How does a protein grip a surface where a nonpolar patch lies beside a strand carrying charged side chains? This site on an RNA helicase from seed plants poses that problem: a binder must cover the patch and replace the hydrogen bonds that the strand's backbone would otherwise make with water. The binder here is a nanobody, numbered sequentially like the target. All structures, and all verdicts on whether binding rises, falls or holds, are computed rather than measured.

Target sequence: MAAEDNNPNKALTNTRFSDLNPPISEPVLDALSRSGFEFCTPVQAATIPLLCGYKDVAVDAATGSGKTLAFVIPIVEILRRASPPQPHQVMGVIISPTRELSSQIFKVAEPFISTLSNVRPMLLVGGAEVKADMRKIEEEGANLLIGTPGRLSDIMERMDALDFRNLEILILDEADRLLDMGFQKQISAIISRLPKLRRTGLFSATQTEAVEELSKAGLRNPVRVEVRAEVKRQKDLTSSQQVASSKTPSGLHLDSQPD

Starting nanobody: EVQLLESGGGEVQPGGSLRLSCAASGFTFSTYDMSWYRQAPGKQREWVSTITPFGVTMYAESVKGRFTISRDNAKNTLYLQMSSLRAEDTAVYYCAKPKGKNDGFFDQDKLYWGQGTLVTVKP

The two are predicted to dock like this:
Amino acid sequence: MAAEDNNPNKALTNTRFSDLNPPISEPVLDALSRSGFEFCTPVQAATIPLLCGYKDVAVDAATGSGKTLAFVIPIVEILRRASPPQPHQVMGVIISPTRELSSQIFKVAEPFISTLSNVRPMLLVGGAEVKADMRKIEEEGANLLIGTPGRLSDIMERMDALDFRNLEILILDEADRLLDMGFQKQISAIISRLPKLRRTGLFSATQTEAVEELSKAGLRNPVRVEVRAEVKRQKDLTSSQQVASSKTPSGLHLDSQPD
Amino acid sequence: EVQLLESGGGEVQPGGSLRLSCAASGFTFSTYDMSWYRQAPGKQREWVSTITPFGVTMYAESVKGRFTISRDNAKNTLYLQMSSLRAEDTAVYYCAKPKGKNDGFFDQDKLYWGQGTLVTVKP
């Protein structure tokens, strides 16, 4: 059932994914079309070209702004340009605060990751035994890790076979929430194992001092992307074109403030 | 013909504020990303800030928290509110518009430029 996926999104633009520059690859455009996505939200239109152009980004955007695709699409395009990985070469990491959010990201990402040759995503969240995760990685490989800080850190410490030396991209999703939940130590440990020469995106709904400190430590000369809260009044102007990302049904309207 | 006319530059003490304006004509202003760039003496022109038609704002790290970009689509005007100004902010500031709606705002070869307005932050 796609009724929730077809709900009007308050934050759609007139920019098609096919209109972005640098261009999005045909396999990703096909996957977008099959998933019902034609028009970018404001955050997607601004952020996708930056990350695809290898700029670090620090994005202040509310939940429901379409930010999951804003980082998933660049991950896929960056990994498409890289050499295909060996089974235990980790090329990307996405850190998210909860099991539920990580699972949603994984589900959204799957159709796009499948456009790549030999890139195996792996969901690493609490709840199951860590040995089950380790066995699955040993048997199948893992090239894109998506998960919560505790399990990610645990797996990275236990599995020497995982190779992070050629990692291309790190995403810190809901950074304000990650820090509010006390994950700073685990995130720092994860980052310390990653190469300095990488792309990094940080996504946060609120800008706190802790988020700023993480941004300074983890990002290199980022472009700061902000959705100005110009319009909270014109709901019907912003709710007209496209279902928000599959992560949440609440389409935060854009940028435009009501006043 | 695309015209971009900057104003509001001048001299200011460190820590001071200025508001730059860019009056735009010759195109449908409300549908384009609009940017500010700056060029210090002897330096390459560098990107400062961009605002999209839908109100997403972007800032270079060097100006984050001190500069605010905005637009008034009814007046076809782009603004840059600058505060906490420093000596390194001294430059000619340019308003910039992408040539086409799909052209990136970081690709300087694909931009129309204004004449510039000089901002001097005195020692």

In the starting model, the binder's CDR2 loop runs along the target strand, with Gly55, Thr57 and Tyr59 making backbone hydrogen bonds to target Arg228, Glu226 and Arg224, respectively. Binder Phe54, Val56 and Met58, together with framework Trp47 and CDR3 Phe106, cover the neighbouring nonpolar surface. Each variant is made from, and compared with, the best design so far, called the parent.

How does Gly55→Tyr + Val56→Trp + Asn102→Leu stack up against the parent? Far behind it in predicted binding, with no reliable model of the complex. In the parent, Val56 nestles against target Pro42, Ala46 and Val227, Gly55 bonds to target Arg228, and Asn102 in CDR3 meets target Asp19 and Asn21. Two adjacent large rings may crowd the strand, though no substitution can be blamed individually.

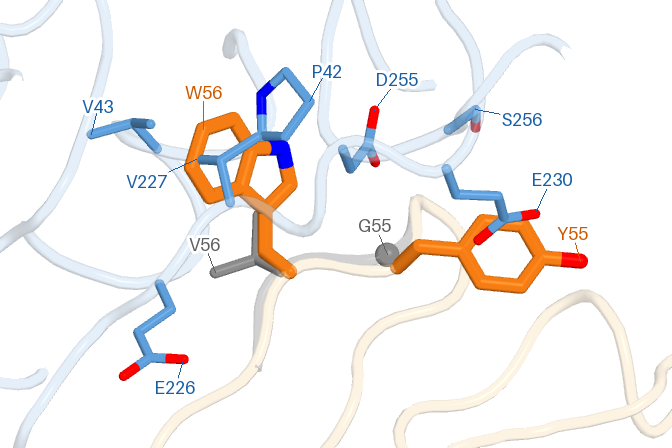
Val56→Trp and Gly55→Tyr on the parent's pose near target Pro42, Glu226 and Val227, with old side chains gray, new ones orange and target residues blue. Throughout, dashed lines are the polar contacts of just the one model drawn; a bond that most other predictions lack is treated as absent in the text.

Does Met58→Glu weaken or strengthen the binder's grip? It is predicted to weaken it greatly, leaving the binder's placement uncertain. The parent's methionine lies between Ala46 on a target helix and Val223 and Val225 on the strand. Glutamate would have to shed water there with no opposite charge to compensate, a probable cause of the loss.

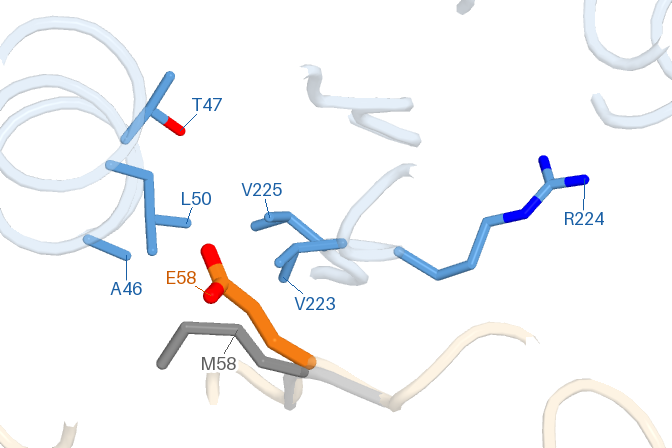
Met58→Glu on the parent's pose, beside target Ala46, Val223 and Val225.

Does Val56→Lys + Thr57→Ile + Tyr59→Arg improve binding? No, predicted binding is much worse, and no dependable pose emerges. Lysine brings charge into Val56's nonpolar seat, while arginine replaces a tyrosine that rests against target Glu226. The backbone bonds of binder residues 57 and 59 need no particular side chain in principle, but disturbed packing could pull them out of alignment.

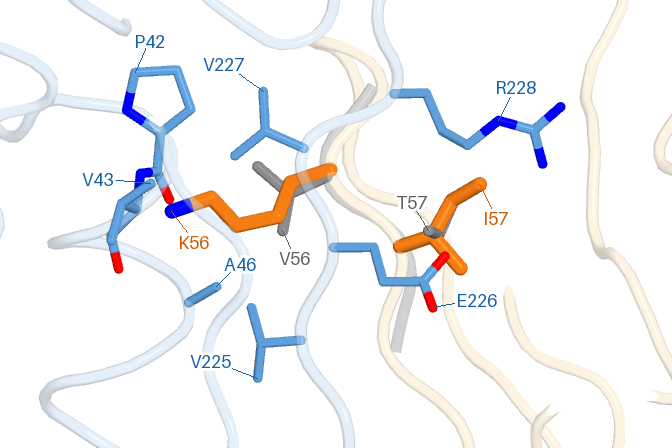
Val56→Lys and Thr57→Ile on the parent's pose, near target Pro42, Ala46 and Glu226.

Is Met58→Asp + Tyr59→Phe + Phe105→Trp likely to harm binding? Yes, severe harm is predicted, and the complex cannot be modelled with confidence. Tyr59 loses only a hydroxyl, and Phe105 in CDR3 merely grazes target Leu50 in the parent. Aspartate, short and charged where methionine meets the target valines, is the natural suspect by analogy with glutamate, although it is not tested alone.

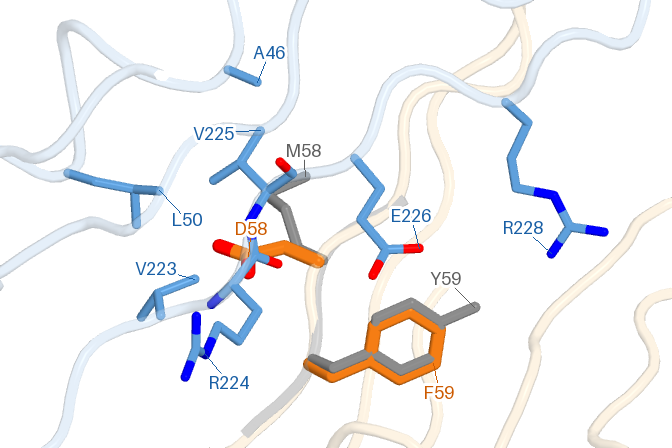
Met58→Asp and Tyr59→Phe on the parent's pose, along target Val223, Arg224, Val225 and Glu226.

Where does Gly55→Lys + Met58→Tyr + Phe106→Arg stand relative to the parent? Its computed binding falls far short, with no trustworthy pose. Binder Phe106 normally lies against target Leu50, Lys55 and Val223, so arginine would put a positive charge beside two nonpolar residues and a lysine. The rigid tyrosine may also fit poorly where flexible Met58 sits.

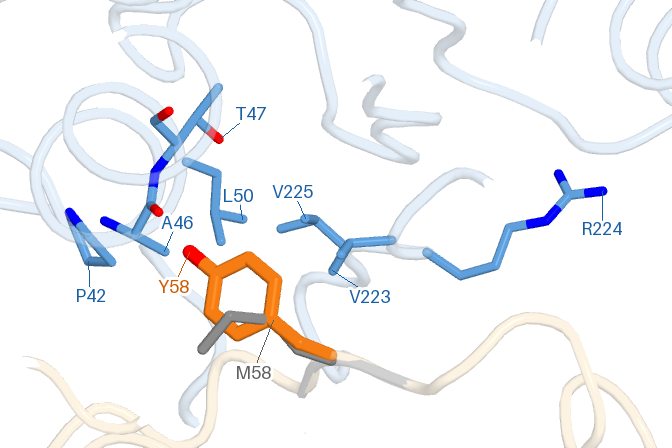
Met58→Tyr on the parent's pose, among target Ala46, Leu50, Val223 and Val225.

Would Gly100→Arg loosen or tighten the hold on the target? It is expected to loosen it sharply, and the binder finds no well-defined position. This CDR3 glycine has no consistent target contact, so contacts do not explain the result. Glycine permits backbone angles that other residues resist, and the loop may depend on that freedom.

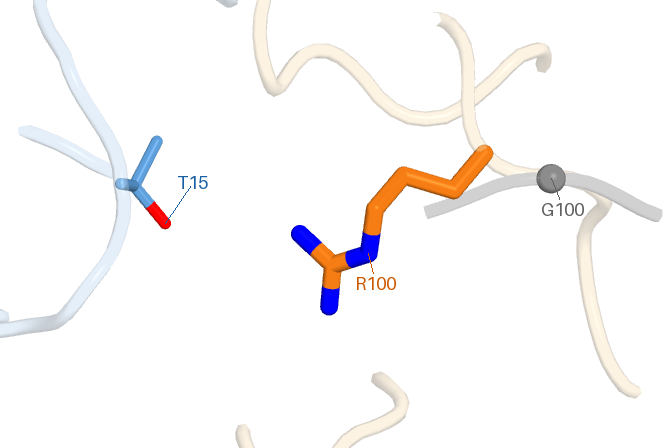
Gly100→Arg on the parent's pose, with target Thr15.

Is binding improved by Met58→Glu + Asp103→Tyr + Phe106→Ile? No, it is modelled as far worse, without a reliable bound arrangement. In the parent, Asp103 only brushes target Asn21, whereas Phe106 covers target Leu50 and Val223. Since glutamate at position 58 is already very damaging alone, this variant says little about the two CDR3 substitutions.

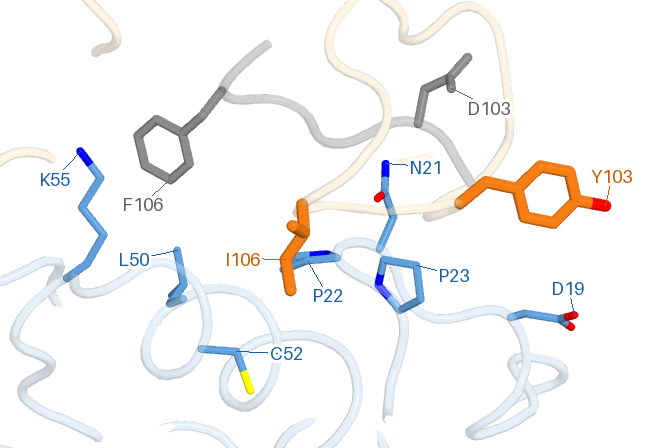
Phe106→Ile and Asp103→Tyr on the parent's pose, near target Asn21, Leu50 and Lys55.

Should Phe54→Gln + Gly55→Trp + Val56→Trp be expected to hurt binding? Yes, the predicted loss is large and the pose unresolved. Glutamine removes the ring that sits against Thr13 and Pro42 in the target's loops. As in the first variant, bulky aromatics replace both Gly55 and Val56, again suggesting crowding without isolating a cause.

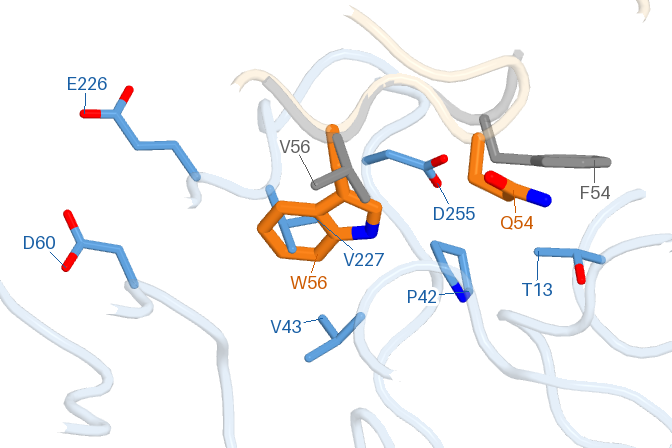
Val56→Trp and Phe54→Gln on the parent's pose, near target Thr13, Pro42 and Val227.

How does Phe54→Leu compare with the parent? It trails badly in predicted binding and yields no convincing complex. Leucine is still nonpolar, but it offers target Thr13 and Pro42 a branched side chain in place of a flat ring. Hydrophobic character alone therefore seems insufficient here.

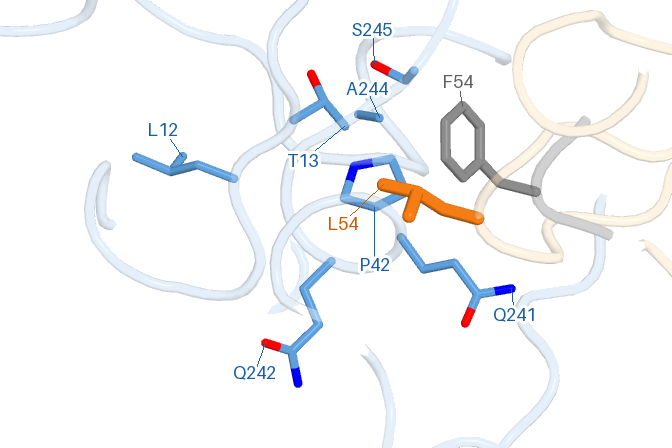
Phe54→Leu beside target Leu12, Thr13 and Pro42.

Is the grip weaker or stronger with Phe54→Ala? Stronger, according to the prediction, and this variant becomes the parent. Alanine keeps the contact with target Pro42, gives up target Thr13, and the pose shifts. Binder Phe105 now rests against target Leu50, while Gly55 loses its bond to target Arg228. A small side chain may let the interface settle in a way that leucine cannot.

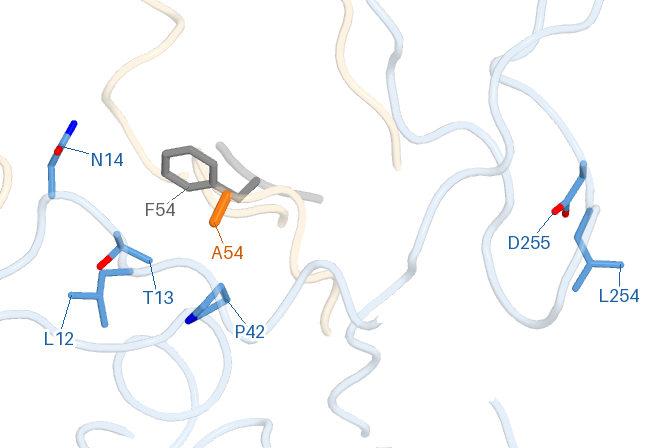
Phe54→Ala beside target Thr13, Asn14 and Pro42.

Does Gly55→Asp + Phe105→Val + Phe106→Thr help this parent bind? No, computed binding drops steeply, and no pose is credible. In the parent, Gly55 skims target Glu226, so aspartate could be repelled there. Both phenylalanines contact target Leu50, and shrinking them probably uncovers nonpolar surface. The two explanations cannot be separated.

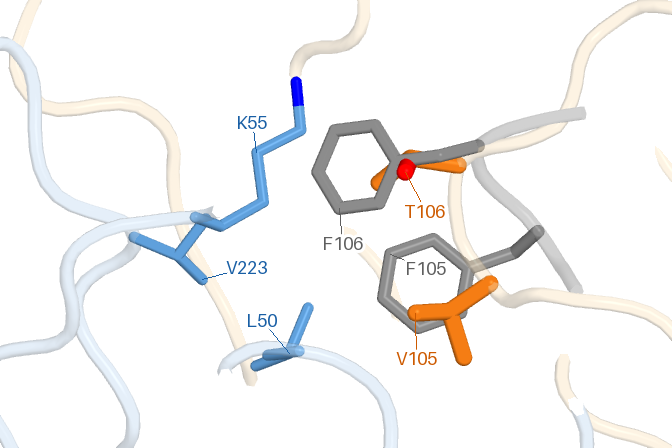
Phe106→Thr and Phe105→Val on the parent's pose, facing target Leu50, Lys55 and Val223.

Is Met58→Val likely to be harmful? Yes, it is predicted to be very harmful, leaving the bound geometry in doubt. Valine adds no charge, but it is shorter than methionine and branches next to the backbone. Spanning target Ala46, Val223 and Val225 appears to take reach and flexibility as well as nonpolar character.

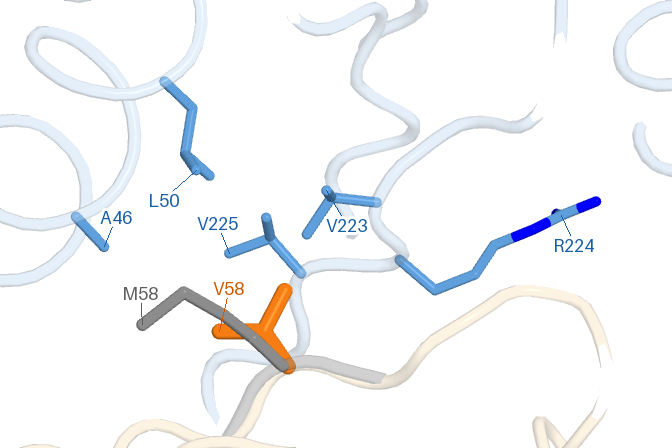
Met58→Val on the parent's pose, beside target Ala46, Val223 and Val225.

How does Val56→Tyr measure up to the parent? Far below it in expected binding, with no secure placement on the target. Valine occupies the space bounded by target Pro42, Ala46 and Val227, which is probably too tight for tyrosine. This single substitution supports the size limit suggested by the variants carrying Trp56.

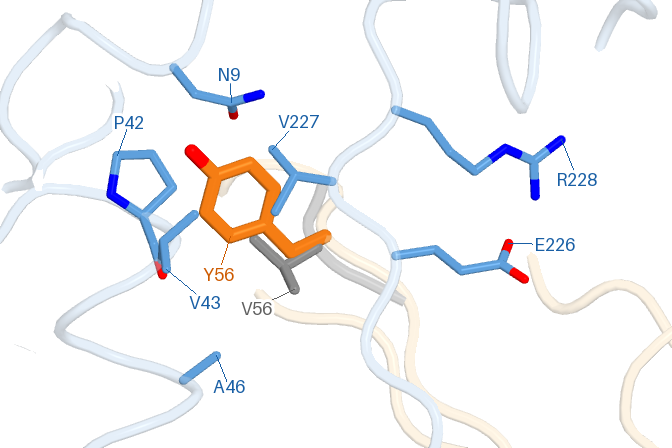
Val56→Tyr on the parent's pose, among target Pro42, Ala46 and Val227.

Does Thr57→Arg weaken or strengthen the hold? It strengthens the predicted hold greatly and is carried forward with Ala54. Arginine preserves the backbone pairing with target Glu226, loses threonine's additional hydrogen bond to that residue's backbone, and comes close to the like-charged target Arg228. These contacts do not account for the gain. Attraction to the Glu226 carboxylate is conceivable, but the model shows no salt bridge.

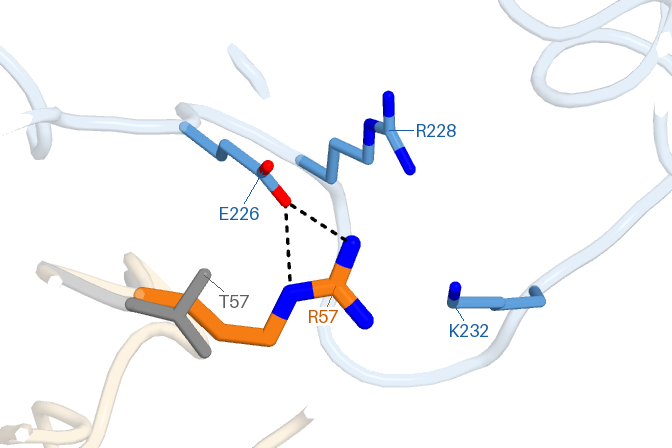
Thr57→Arg near target Glu226, Arg228 and Lys232.

Does Thr31→Ser + Ala54→Tyr + Gly55→Met improve binding? Yes, predicted binding improves, and all three substitutions pass into the parent. Tyrosine keeps the contact with target Pro42, regains target Thr13 and adds a hydrogen bond to the backbone of target Asn14, which phenylalanine's ring cannot supply. Met55 makes only glancing contact with target Glu226 and Arg228, and residue 31 in CDR1 has no lasting contact before or after. Tyrosine is thus the most plausible contributor, but the gain belongs to the set.

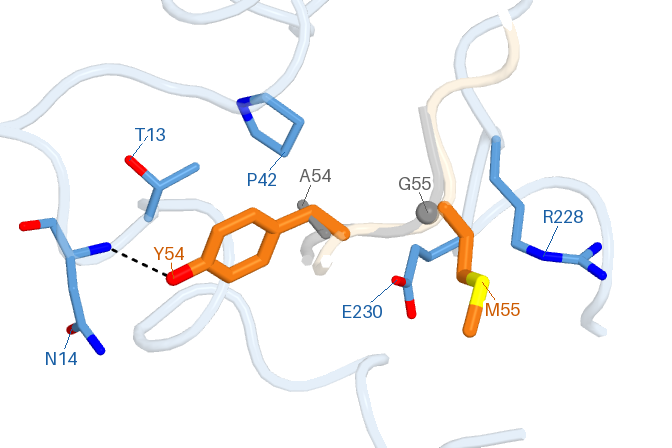
Ala54→Tyr and Gly55→Met near target Thr13, Asn14, Pro42 and Arg228.

Is Tyr54→Leu likely to damage binding? Yes, the predicted damage is large, so tyrosine stays. Leucine still lies against target Thr13 and Pro42, but the bond to target Asn14 disappears, and binder Val56 loses its contact with target Ala46. Leucine also fares badly against phenylalanine, which lacks that bond, so its shape is probably part of the problem.

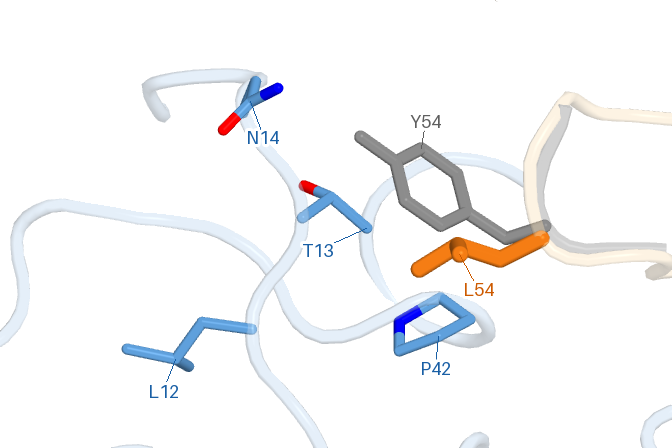
Tyr54→Leu beside target Thr13, Asn14 and Pro42.

The best design overall differs from the start by Thr31→Ser + Phe54→Tyr + Gly55→Met + Thr57→Arg. It is predicted to bind far better than the starting nanobody, and its interface is modelled with confidence.

Final sequence: EVQLLESGGGEVQPGGSLRLSCAASGFTFSSYDMSWYRQAPGKQREWVSTITPYMVRMYAESVKGRFTISRDNAKNTLYLQMSSLRAEDTAVYYCAKPKGKNDGFFDQDKLYWGQGTLVTVKP

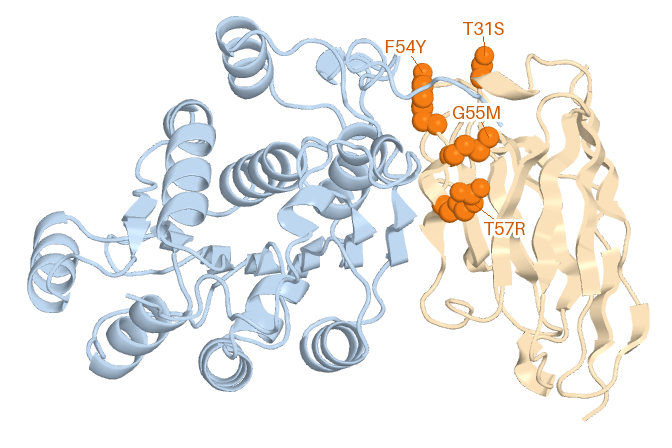
The whole final complex, with the target pale blue, the binder pale orange and side chains that differ from the start as orange spheres.

The predictions favor a binder that pairs the backbone of residues 57 and 59 with target Glu226 and Arg224 and fits nonpolar side chains closely alongside. That means compact valine at 56, long and flexible methionine at 58, and probably aromatic rings at 105 and 106, though those two are changed only in combinations. Arginine is strongly preferred to threonine at 57, for reasons the contacts leave open. At 54, the best design uses a tyrosine that both packs and hydrogen bonds, while alanine also outperforms phenylalanine. The framework adds Trp47 against target Val223 and salt bridges from Glu61 and Lys64 to target Arg224 and Glu212, respectively, although no variant tests their importance.

The predictions disfavor negative charge or a short branched side chain at binder position 58, large rings at 56, leucine at 54 and arginine in place of Gly100. Even swaps between nonpolar residues can be costly in these models, so each side chain should match the shape of its place on this target as well as its polarity.